# Designing a minibinder for a spore coat protein

The surface covered by this binder runs along a β-strand of the target and onto the loops around it, mixing exposed backbone with hydrophobic and charged side chains. The target is a spore coat protein, or possibly one domain of it, from an unclassified member of the Microgenomates group. The 69-residue binder lays a strand beside the target's strand, and its helix and loops cover the neighbouring surface.

Target sequence: MRGVKFIKLADHQTSDGSFCEISRLTANRLNPVPHFIVKQISFSKTLAGIIKAWHYHYHQDDVWYISNGQKLAIGTLDLRQNSTTLYRMNITFLNGKSSHLIYIPSGVAHGYATSKTPGFIIYFTNQHYNSRSPDEHELPWDFLGKGLWQTPKR

Starting binder: MSPEEREARKRELERIAREELRPVVRAFLAEMRRQAEERGEDIEDHDIVSYSVDFRELLPKEFAIEFVP

In silico complex, binder last:
């Protein structure tokens, strides 16, 4: 999908766990997404068996950090009028082998689903949340059906 | 766009999704399961797996977001 990026991070396994450098910052910019200026960092914990979809922003871009050890289904739907991938939907399964950053530009509707374990996401945004006029818009989570979020199994 | 117009567009999108988009998604998911069965591979053996569906011919252009630079 145009402008959406899945960036594999380096995980360093040790005898007592693992270490991952999420990103370096230069002038509030994330190195893997050099045009992305971080204005807010938020943390979300999601219970197992939950679907959070479909959200989109008119002005806000997102970068999501998802650590190794997590299995998540990530939905993206391109709603941008001038995009060559307009109305393309992707479903992407993160199977927990690596940590990732996910860049989601404004106008791309997005969501995720947890399965048997909770989900933990660090959100970087290039806008402050504005409670008086939120740049938060949504479509029904099941408007493309419920089965989309399930890992295809043998 | 007024709140009433926005709500009417949402209802129309939900109708189109139910009637046009969901059947395409269901057929796509069935095909992916069939291919996984033929190969005998568990997709969870990969770090990341992505699937794509294109709705361009099924969705009215008026639902697109006007992207102003």
């Amino acid at each position: 999908m145009r402008g959406v990026k899945f960036i594999k991070l380096a995980d360093h396994q040790t005898s007592d766990g693992s270490f991952c450098e999420i990103s370096r910052l230069t002038a509030n910019r994330l190195n893997p997404v050099p045009h992305f200026i971080v204005k807010q960092i938020s943390f979300s914990k999601t219970l197992a068996g939950i679907i959070k979809a479909w959200h989109y922003h008119y002005h806000q871009d997102d970068v999501w950090y998802i650590s190794n050890g997590q299995k998540l289904a990530i939905g993206t739907l391109d709603l941008r009028q001038n995009s060559t991938t307009l109305y393309r939907m992707n479903i992407t399964f993160l199977n927990g082998k690596s940590s990732h950053l996910i860049y989601i530009p404004s106008g791309v509707a997005h969501g995720y689903a947890t399965s048997k374990t909770p989900g933990f996401i660090i959100y970087f945004t290039n806008q402050h949340y504005n409670s008086r006029s939120p740049d938060e818009h949504e479509l029904p989570w099941d408007f493309l059906g419920k089965g989309l979020w399930q890992t295809p199994k043998r | 766009m007024s709140p009433e117009e926005r709500e009417a567009r949402k209802r129309e999108l939900e109708r189109i999704a139910r009637e046009e988009l969901r059947p395409v998604v269901r057929a796509f998911l069935a095909e992916m399961r069939r291919q996984a069965e033929e190969r005998g591979e568990d997709i969870e053996d990969h770090d990341i797996v992505s699937y794509s569906v294109d709705f361009r011919e099924l969705l009215p252009k008026e639902f697109a977001i006007e992207f102003v630079p």

All structures and effects on binding are computed, not measured, and may be mistaken. Every edit is to the binder. Each design is made from the running best and compared with it, and its edits are kept only if it is superior.

## 1. Positions 47 and 59

What follows from Asp47 to Val with Leu59 to Met? The pair is predicted to be neutral. Valine gives up the loop aspartate's hydrogen bonds to target Ser98 and His100 but keeps the backbone pairing with Asn95, which may be the more important link. Met59 rests against target Tyr87 as leucine did.

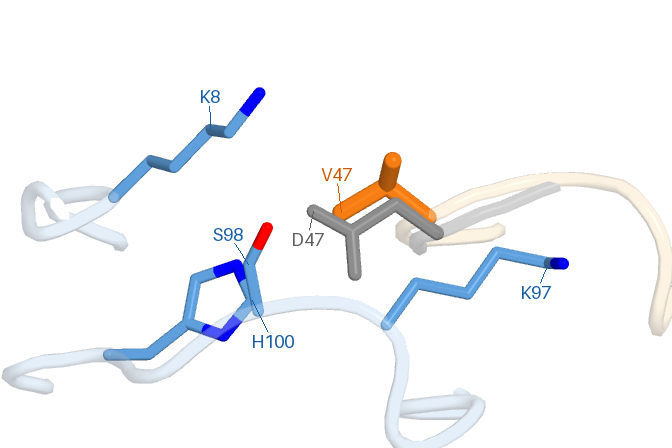
Asp47 to Val near target Lys97, Ser98 and His100, with the old side chain gray, the new one orange and target residues blue. In every panel, a dashed line is a polar contact in that particular model; some don't hold up in repeat predictions, and the text doesn't count them.

## 2. Positions 56 and 66

How does a design with Arg56 to Gln and Glu66 to Asp fare? Predicted binding is about the same. Glutamine loses the arginine's hydrogen bond to the backbone of target Thr84, apparently at little cost. Either acid at loop position 66 only grazes target Gln81.

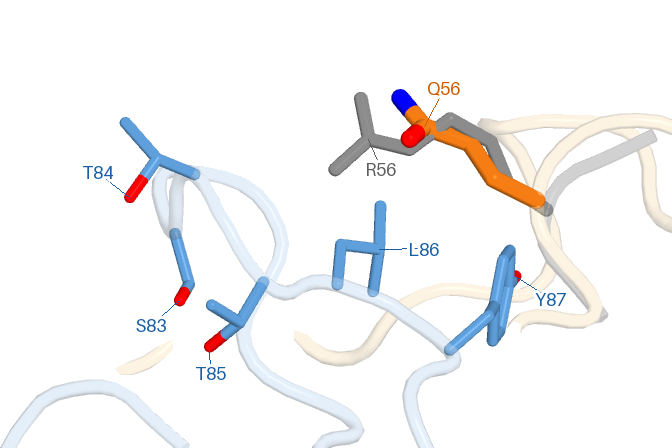
Arg56 to Gln beside target Thr84, Leu86 and Tyr87.

## 3. Positions 41 and 51

What happens with Glu41 to Thr and Tyr51 to Val? Predicted binding is weaker. In the binder's strand, valine still pairs with target Ile91 but cannot reach Phe93 and Pro152 as the ring did. That lost hydrophobic cover is the likelier cause, since Glu41 had only a marginal contact with target Arg154 to lose.

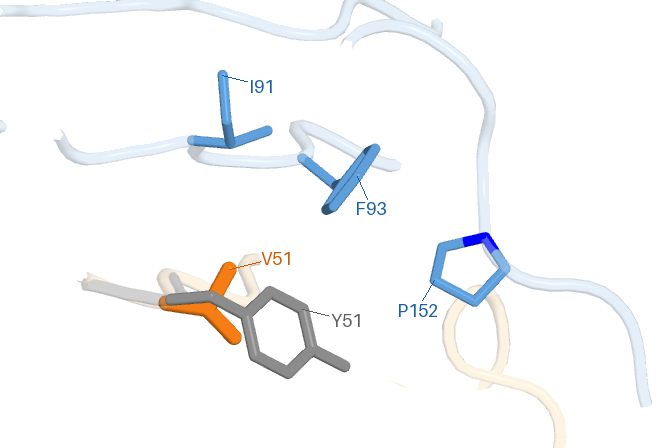
Tyr51 to Val near target Ile91, Phe93 and Pro152.

## 4. Positions 44 and 65

Do Glu44 to Lys and Ile65 to Thr change anything? Together they are predicted to be neutral. The salt bridge to target Lys71 disappears, and Lys44 makes a backbone hydrogen bond to Lys97 instead. Thr65 leaves the target's Tyr56, Tyr58 and Leu79, but binder Val68 moves onto Tyr56 and may partly compensate.

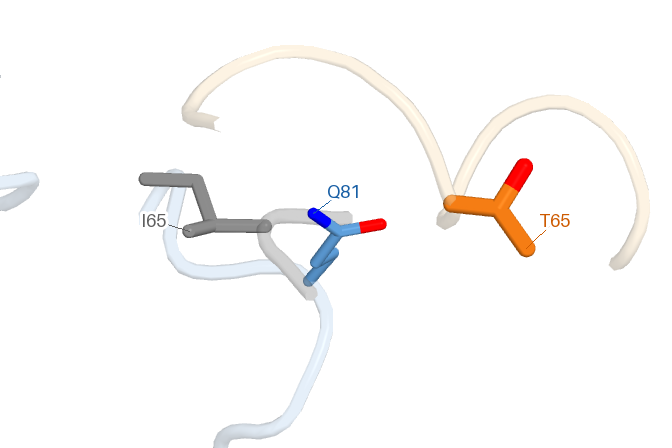
Ile65 to Thr near target Gln81, with the old binder laid onto the new pose.

## 5. Positions 44 and 56

What about Glu44 to Ser with Arg56 to Tyr? The score hardly moves. The salt bridge to target Lys71 and the hydrogen bond to target Thr84 both go, and the replacements make only faint contacts. Exposed polar interactions compete with water, which may explain why these seem dispensable.

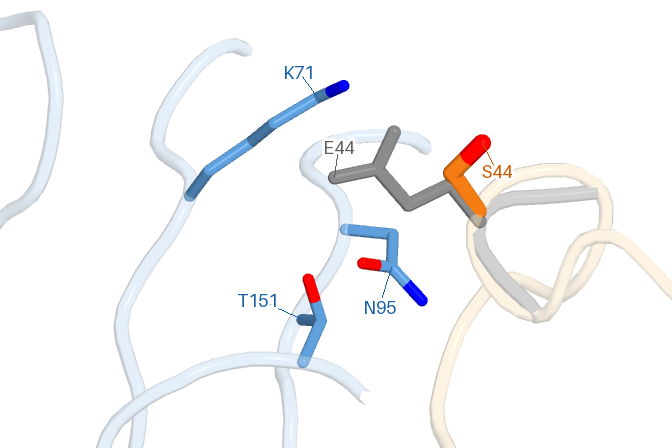
Glu44 to Ser near target Lys71, Asn95 and Thr151.

## 6. Positions 36 and 41

What is the effect of Ala36 to Ile and Glu41 to His? No real change in binding is predicted. Ile36 reaches from the helix to target Pro152, but binder Tyr51 loses its contact with that proline, so the result may be an even exchange. His41 stays at the fringe of target Arg154.

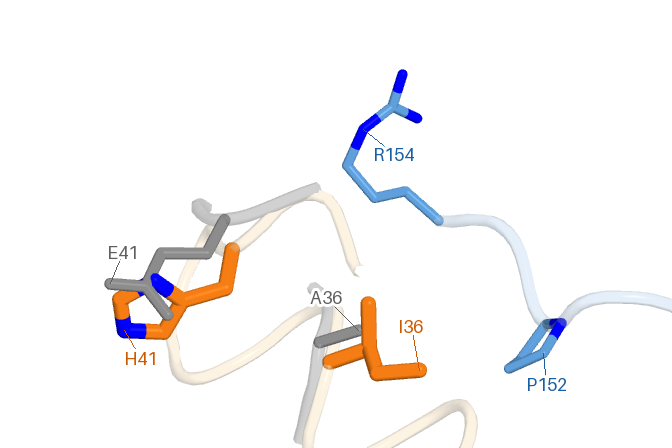
Ala36 to Ile and Glu41 to His near target Pro152 and Arg154.

## 7. Positions 55 and 65

How do Phe55 to Trp and Ile65 to Met compare with the running best? They are predicted to diminish binding. Tryptophan keeps the backbone pairing with target Tyr87 but trades contact with Leu144 for contact with that tyrosine. Met65 loses target Tyr58 and the backbone pairing with Leu79. Position 65 tolerated a greater loss with threonine, so the bulkier ring at 55 is suspect, though not tested alone.

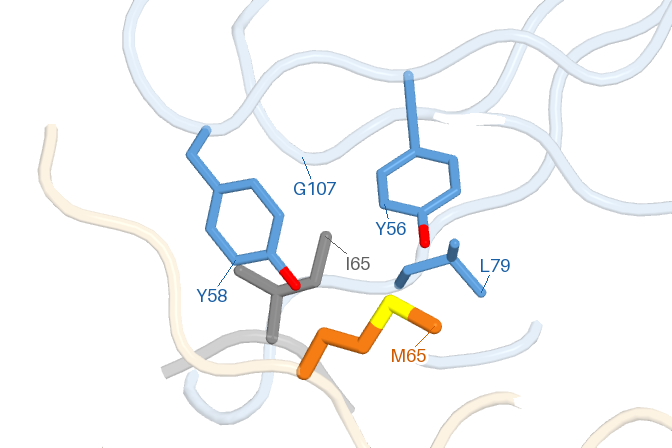
Ile65 to Met near target Tyr56, Tyr58, Leu79 and Gly107.

## 8. Positions 41 and 46

What comes of Glu41 to Asp and His46 to Leu? The combination is predicted to be neutral. Asp41 settles against target Arg154, while binder Ile43 slips off Thr151 and Pro152. Loop position 46 bonds to target Asn95 through its backbone, which leucine supplies as well as histidine.

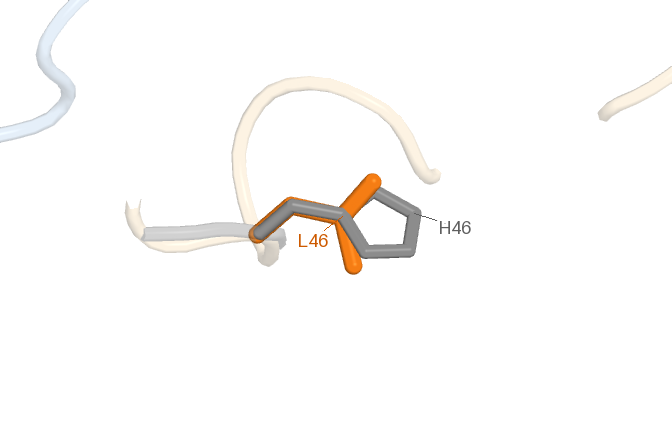
His46 to Leu, with no target residue close enough to be drawn.

## 9. Positions 17 and 66

What do Ala17 to Gly and Glu66 to Gly do? They are predicted to strengthen binding, and this design becomes the running best. Position 17 in the helix largely gives up its contact with target Phe143, while neighbouring Arg18 gains a backbone hydrogen bond to that residue. Removing the methyl group may let the helix sit closer. Gly66 hardly contacts the target but could loosen the binder's tail, so neither edit can take sole credit.

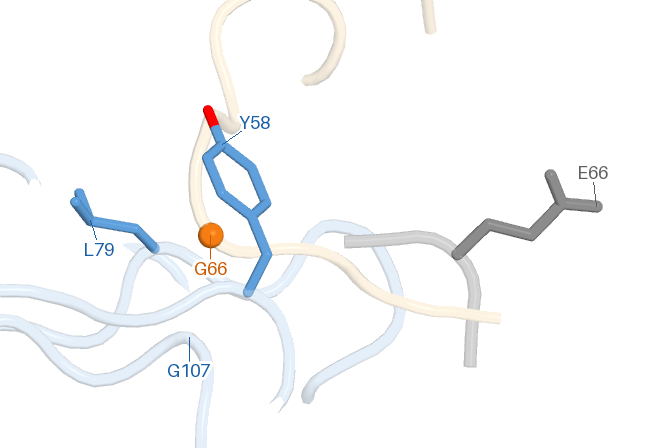
Glu66 to Gly near target Tyr58, Leu79 and Gly107, with the old binder laid onto the new pose.

## 10. Positions 41 and 45

Where do Glu41 to Trp and Asp45 to Glu leave the design? It is level with the running best by the score. The tryptophan finds no lasting partner, so its large surface goes unused. Glu45 loses the backbone hydrogen bond to target Lys97, perhaps offset by a new salt bridge from binder Arg22 to target Asp142.

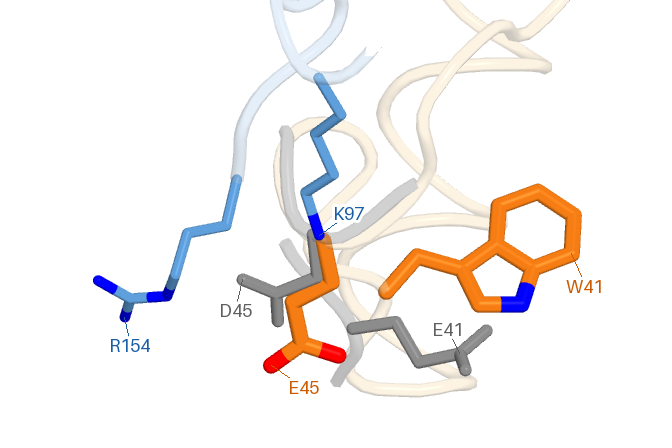
Asp45 to Glu and Glu41 to Trp near target Lys97 and Arg154.

## 11. Positions 14 and 22

What results from Glu14 to Phe with Arg22 to Leu? These helix edits are predicted to be deleterious. Phe14 keeps contact with target Pro140 and adds Phe143. Leu22 still touches target Leu144 but cannot replace the arginine's hydrogen bonds to the backbone of Asp142 and Phe143, and binder Arg18 loses its bond too. The loss of this polar network probably outweighs the added hydrophobic contact.

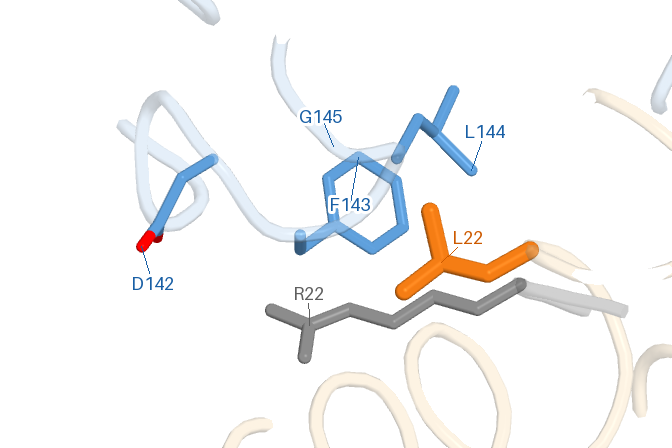
Arg22 to Leu beside target Asp142, Phe143, Leu144 and Gly145.

## 12. Positions 17 and 59

How is binding affected by Gly17 to Val and Leu59 to Tyr? Predicted binding is much weaker. Valine presses against target Phe143 and Leu144, while binder Arg18 loses its backbone bond and Leu21 leaves Leu144. The branched side chain seems to wedge the helix away. Tyr59 retains the contact with target Tyr87, although its share in the outcome is unknown.

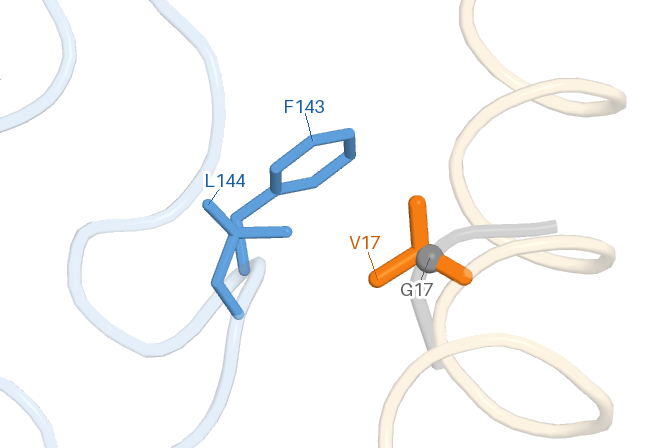
Gly17 to Val against target Phe143 and Leu144.

## 13. Positions 14 and 61

Does the prediction shift with Glu14 to Asp and Lys61 to Phe? It stays about where it was. Aspartate preserves both the negative charge and the contact with target Pro140. Phe61 leans on target Leu86 where lysine only brushed it, but this extra hydrophobic contact brings no evident gain.

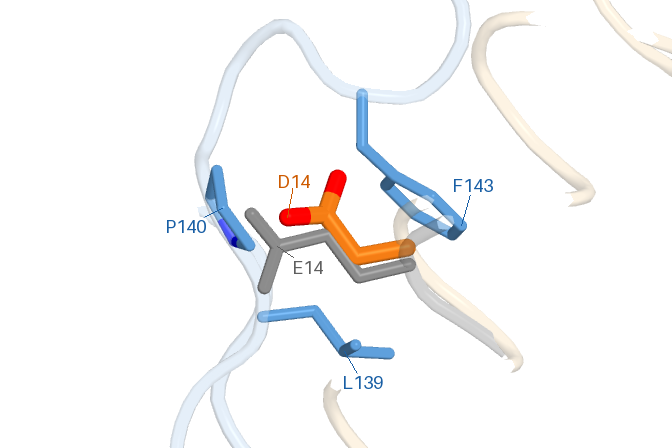
Glu14 to Asp near target Leu139, Pro140 and Phe143.

## 14. Positions 14 and 52

What should be expected of Glu14 to Arg with Ser52 to Pro? The design is inferior by the score. Proline removes the serine's hydrogen bond to target Asn90 and generally fits poorly within a strand. Arg14 still touches target Pro140, but the backbone bond from binder Arg18 to Phe143 is lost, so either edit could be responsible.

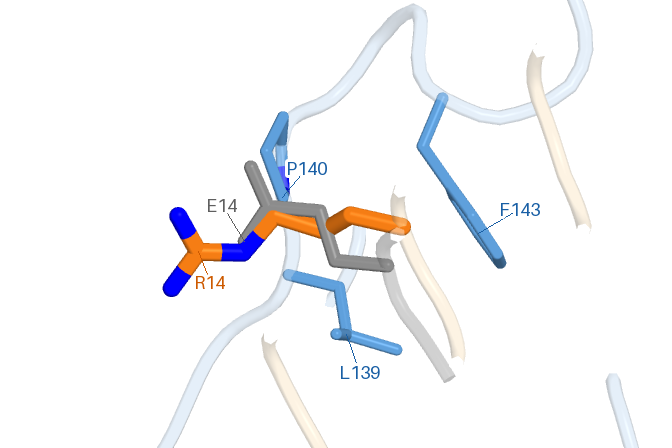
Glu14 to Arg near target Leu139, Pro140 and Phe143.

## 15. Positions 53 and 63

What follows from Val53 to Leu and Phe63 to Leu? The pair is predicted to boost binding and is carried forward. Strand residue Leu53 keeps valine's backbone pairing and side-chain contact with target Met89, and position 63 still only skims Tyr87. These contacts do not explain the gain. Subtle repacking might, as binder Met32 now meets target Phe93 and binder Phe55 regains Leu144.

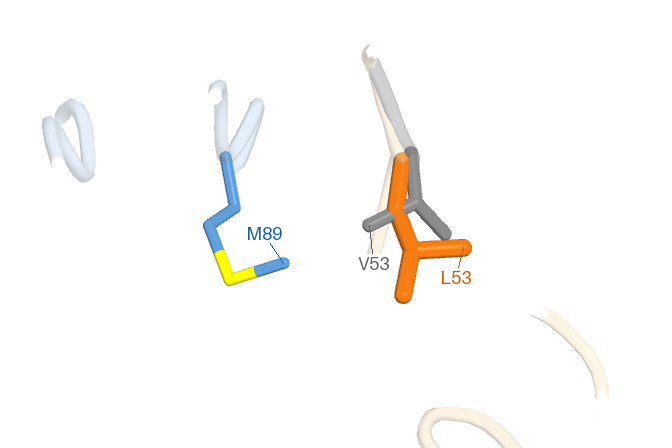
Val53 to Leu beside target Met89.

## 16. Positions 52 and 67

How does Ser52 to Arg fare alongside Phe67 to Leu? The predicted effect is neutral. Arg52 replaces the hydrogen bond to target Asn90 with contacts along Asn90 and Arg88, which may balance the repulsion between the arginines. Leu67 comes to rest on target Gln81. The serine's bond looks inessential, so any harm from proline more likely came through the backbone.

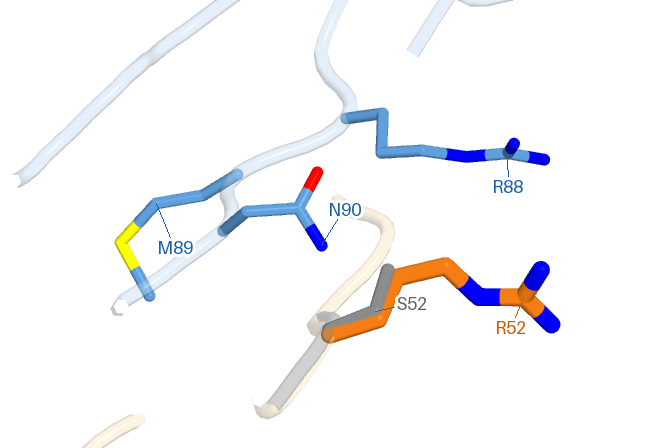
Ser52 to Arg near target Arg88, Met89 and Asn90.

## 17. Positions 64 and 65

What happens with Ala64 to Tyr and Ile65 to Lys? The edits are predicted to be beneficial and give a new running best. Tyr64 keeps only a slight contact with target Leu86, and Lys65 leaves the patch around Tyr56, Tyr58 and Leu79 to pair its backbone with Asn82. Binder Phe67 and Val68 now cover that patch, and Leu63 takes over the backbone bond to target Tyr87. The benefit probably lies in this shifted register of the tail, which neither edit is shown to cause alone.

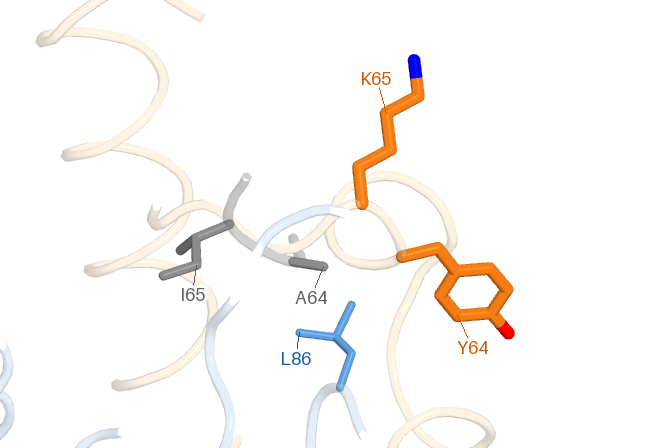
Ile65 to Lys and Ala64 to Tyr near target Leu86, with the old binder laid onto the new pose.

## 18. Positions 6 and 41

What is the outcome of Arg6 to Lys with Glu41 to Arg? The design is far inferior by the score. Lys6 keeps the helix's contact with target Tyr58. Arg41 loses a backbone hydrogen bond to target Lys153 and brings positive charge close to Arg154. Repulsion is plausible, since Asp, His and Trp were tolerated here in earlier designs. However, binder Lys10, Leu13 and Arg18 also lose contacts, so Lys6 may contribute.

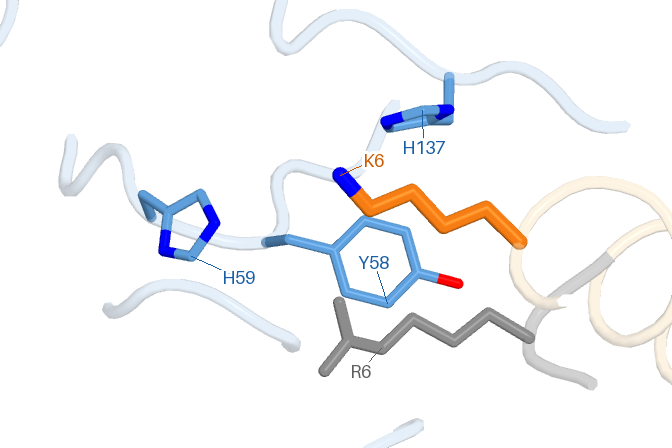
Arg6 to Lys near target Tyr58, His59 and His137, with the old binder laid onto the new pose.

## 19. Positions 10 and 51

What do Lys10 to Asn and Tyr51 to Phe bring? Predicted binding is essentially unchanged. In the helix, Asn10 keeps lysine's contacts with target Glu138 and Leu139 and adds a hydrogen bond to Tyr56. Phe51 covers target Ile91, Phe93 and Pro152. Set beside the valine result, this suggests that the ring matters and the hydroxyl does not.

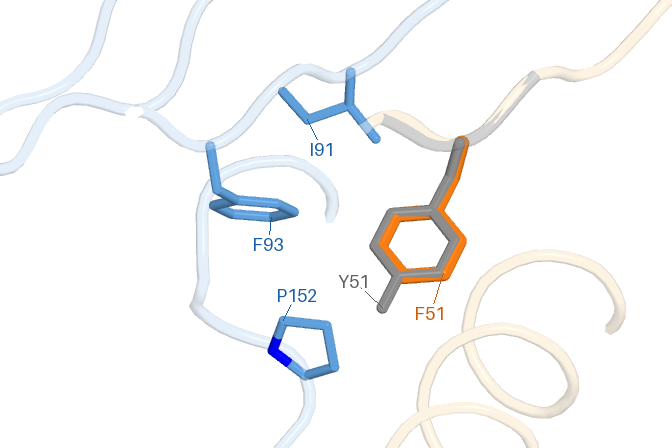
Tyr51 to Phe near target Ile91, Phe93 and Pro152.

## What the target asks of a binder

Design 17 is the overall best, with a confidently modelled interface and predicted binding far stronger than at the start. It carries Ala17 to Gly, Val53 to Leu, Phe63 to Leu, Ala64 to Tyr, Ile65 to Lys and Glu66 to Gly.

Final binder: MSPEEREARKRELERIGREELRPVVRAFLAEMRRQAEERGEDIEDHDIVSYSLDFRELLPKELYKGFVP

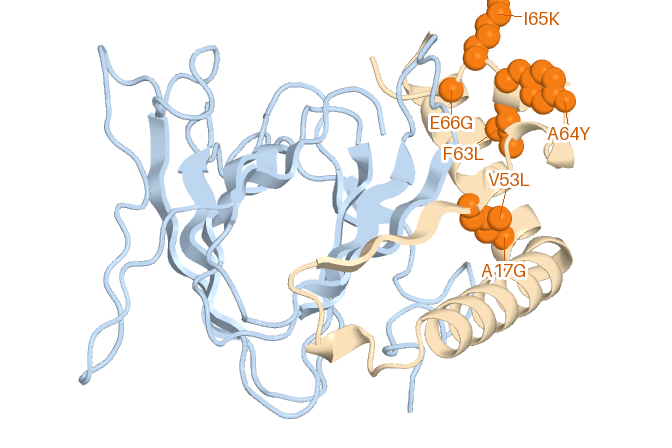
The final complex, with the target pale blue, the binder pale orange and side chains that differ from the start as orange spheres.

Since edits came in pairs, preferences at single positions are inferences. The predictions favor a binder strand whose positions 49, 51, 53 and 55 pair with the backbone of target Phe93, Ile91, Met89 and Tyr87. It is best served by an aromatic ring at 51, leucine at 53 and phenylalanine at 55, avoiding valine at 51, proline at 52 and probably tryptophan at 55.

Along the binder's helix, they favor glycine at 17, where target Phe143 and Leu144 appear to leave little room, and arginine at 22 to bond with the target's backbone. An acid at 14 is the safest choice, as both designs without one were inferior.

In the binder's tail, the favored arrangement has Leu63, Tyr64, Lys65 and Gly66, with hydrophobic Phe67 and Val68 on the target's Tyr56, Tyr58 and Leu79 patch. Binder loop positions 44, 46, 47 and 56 tolerate change, while arginine at 41, beside target Lys153 and Arg154, is best avoided.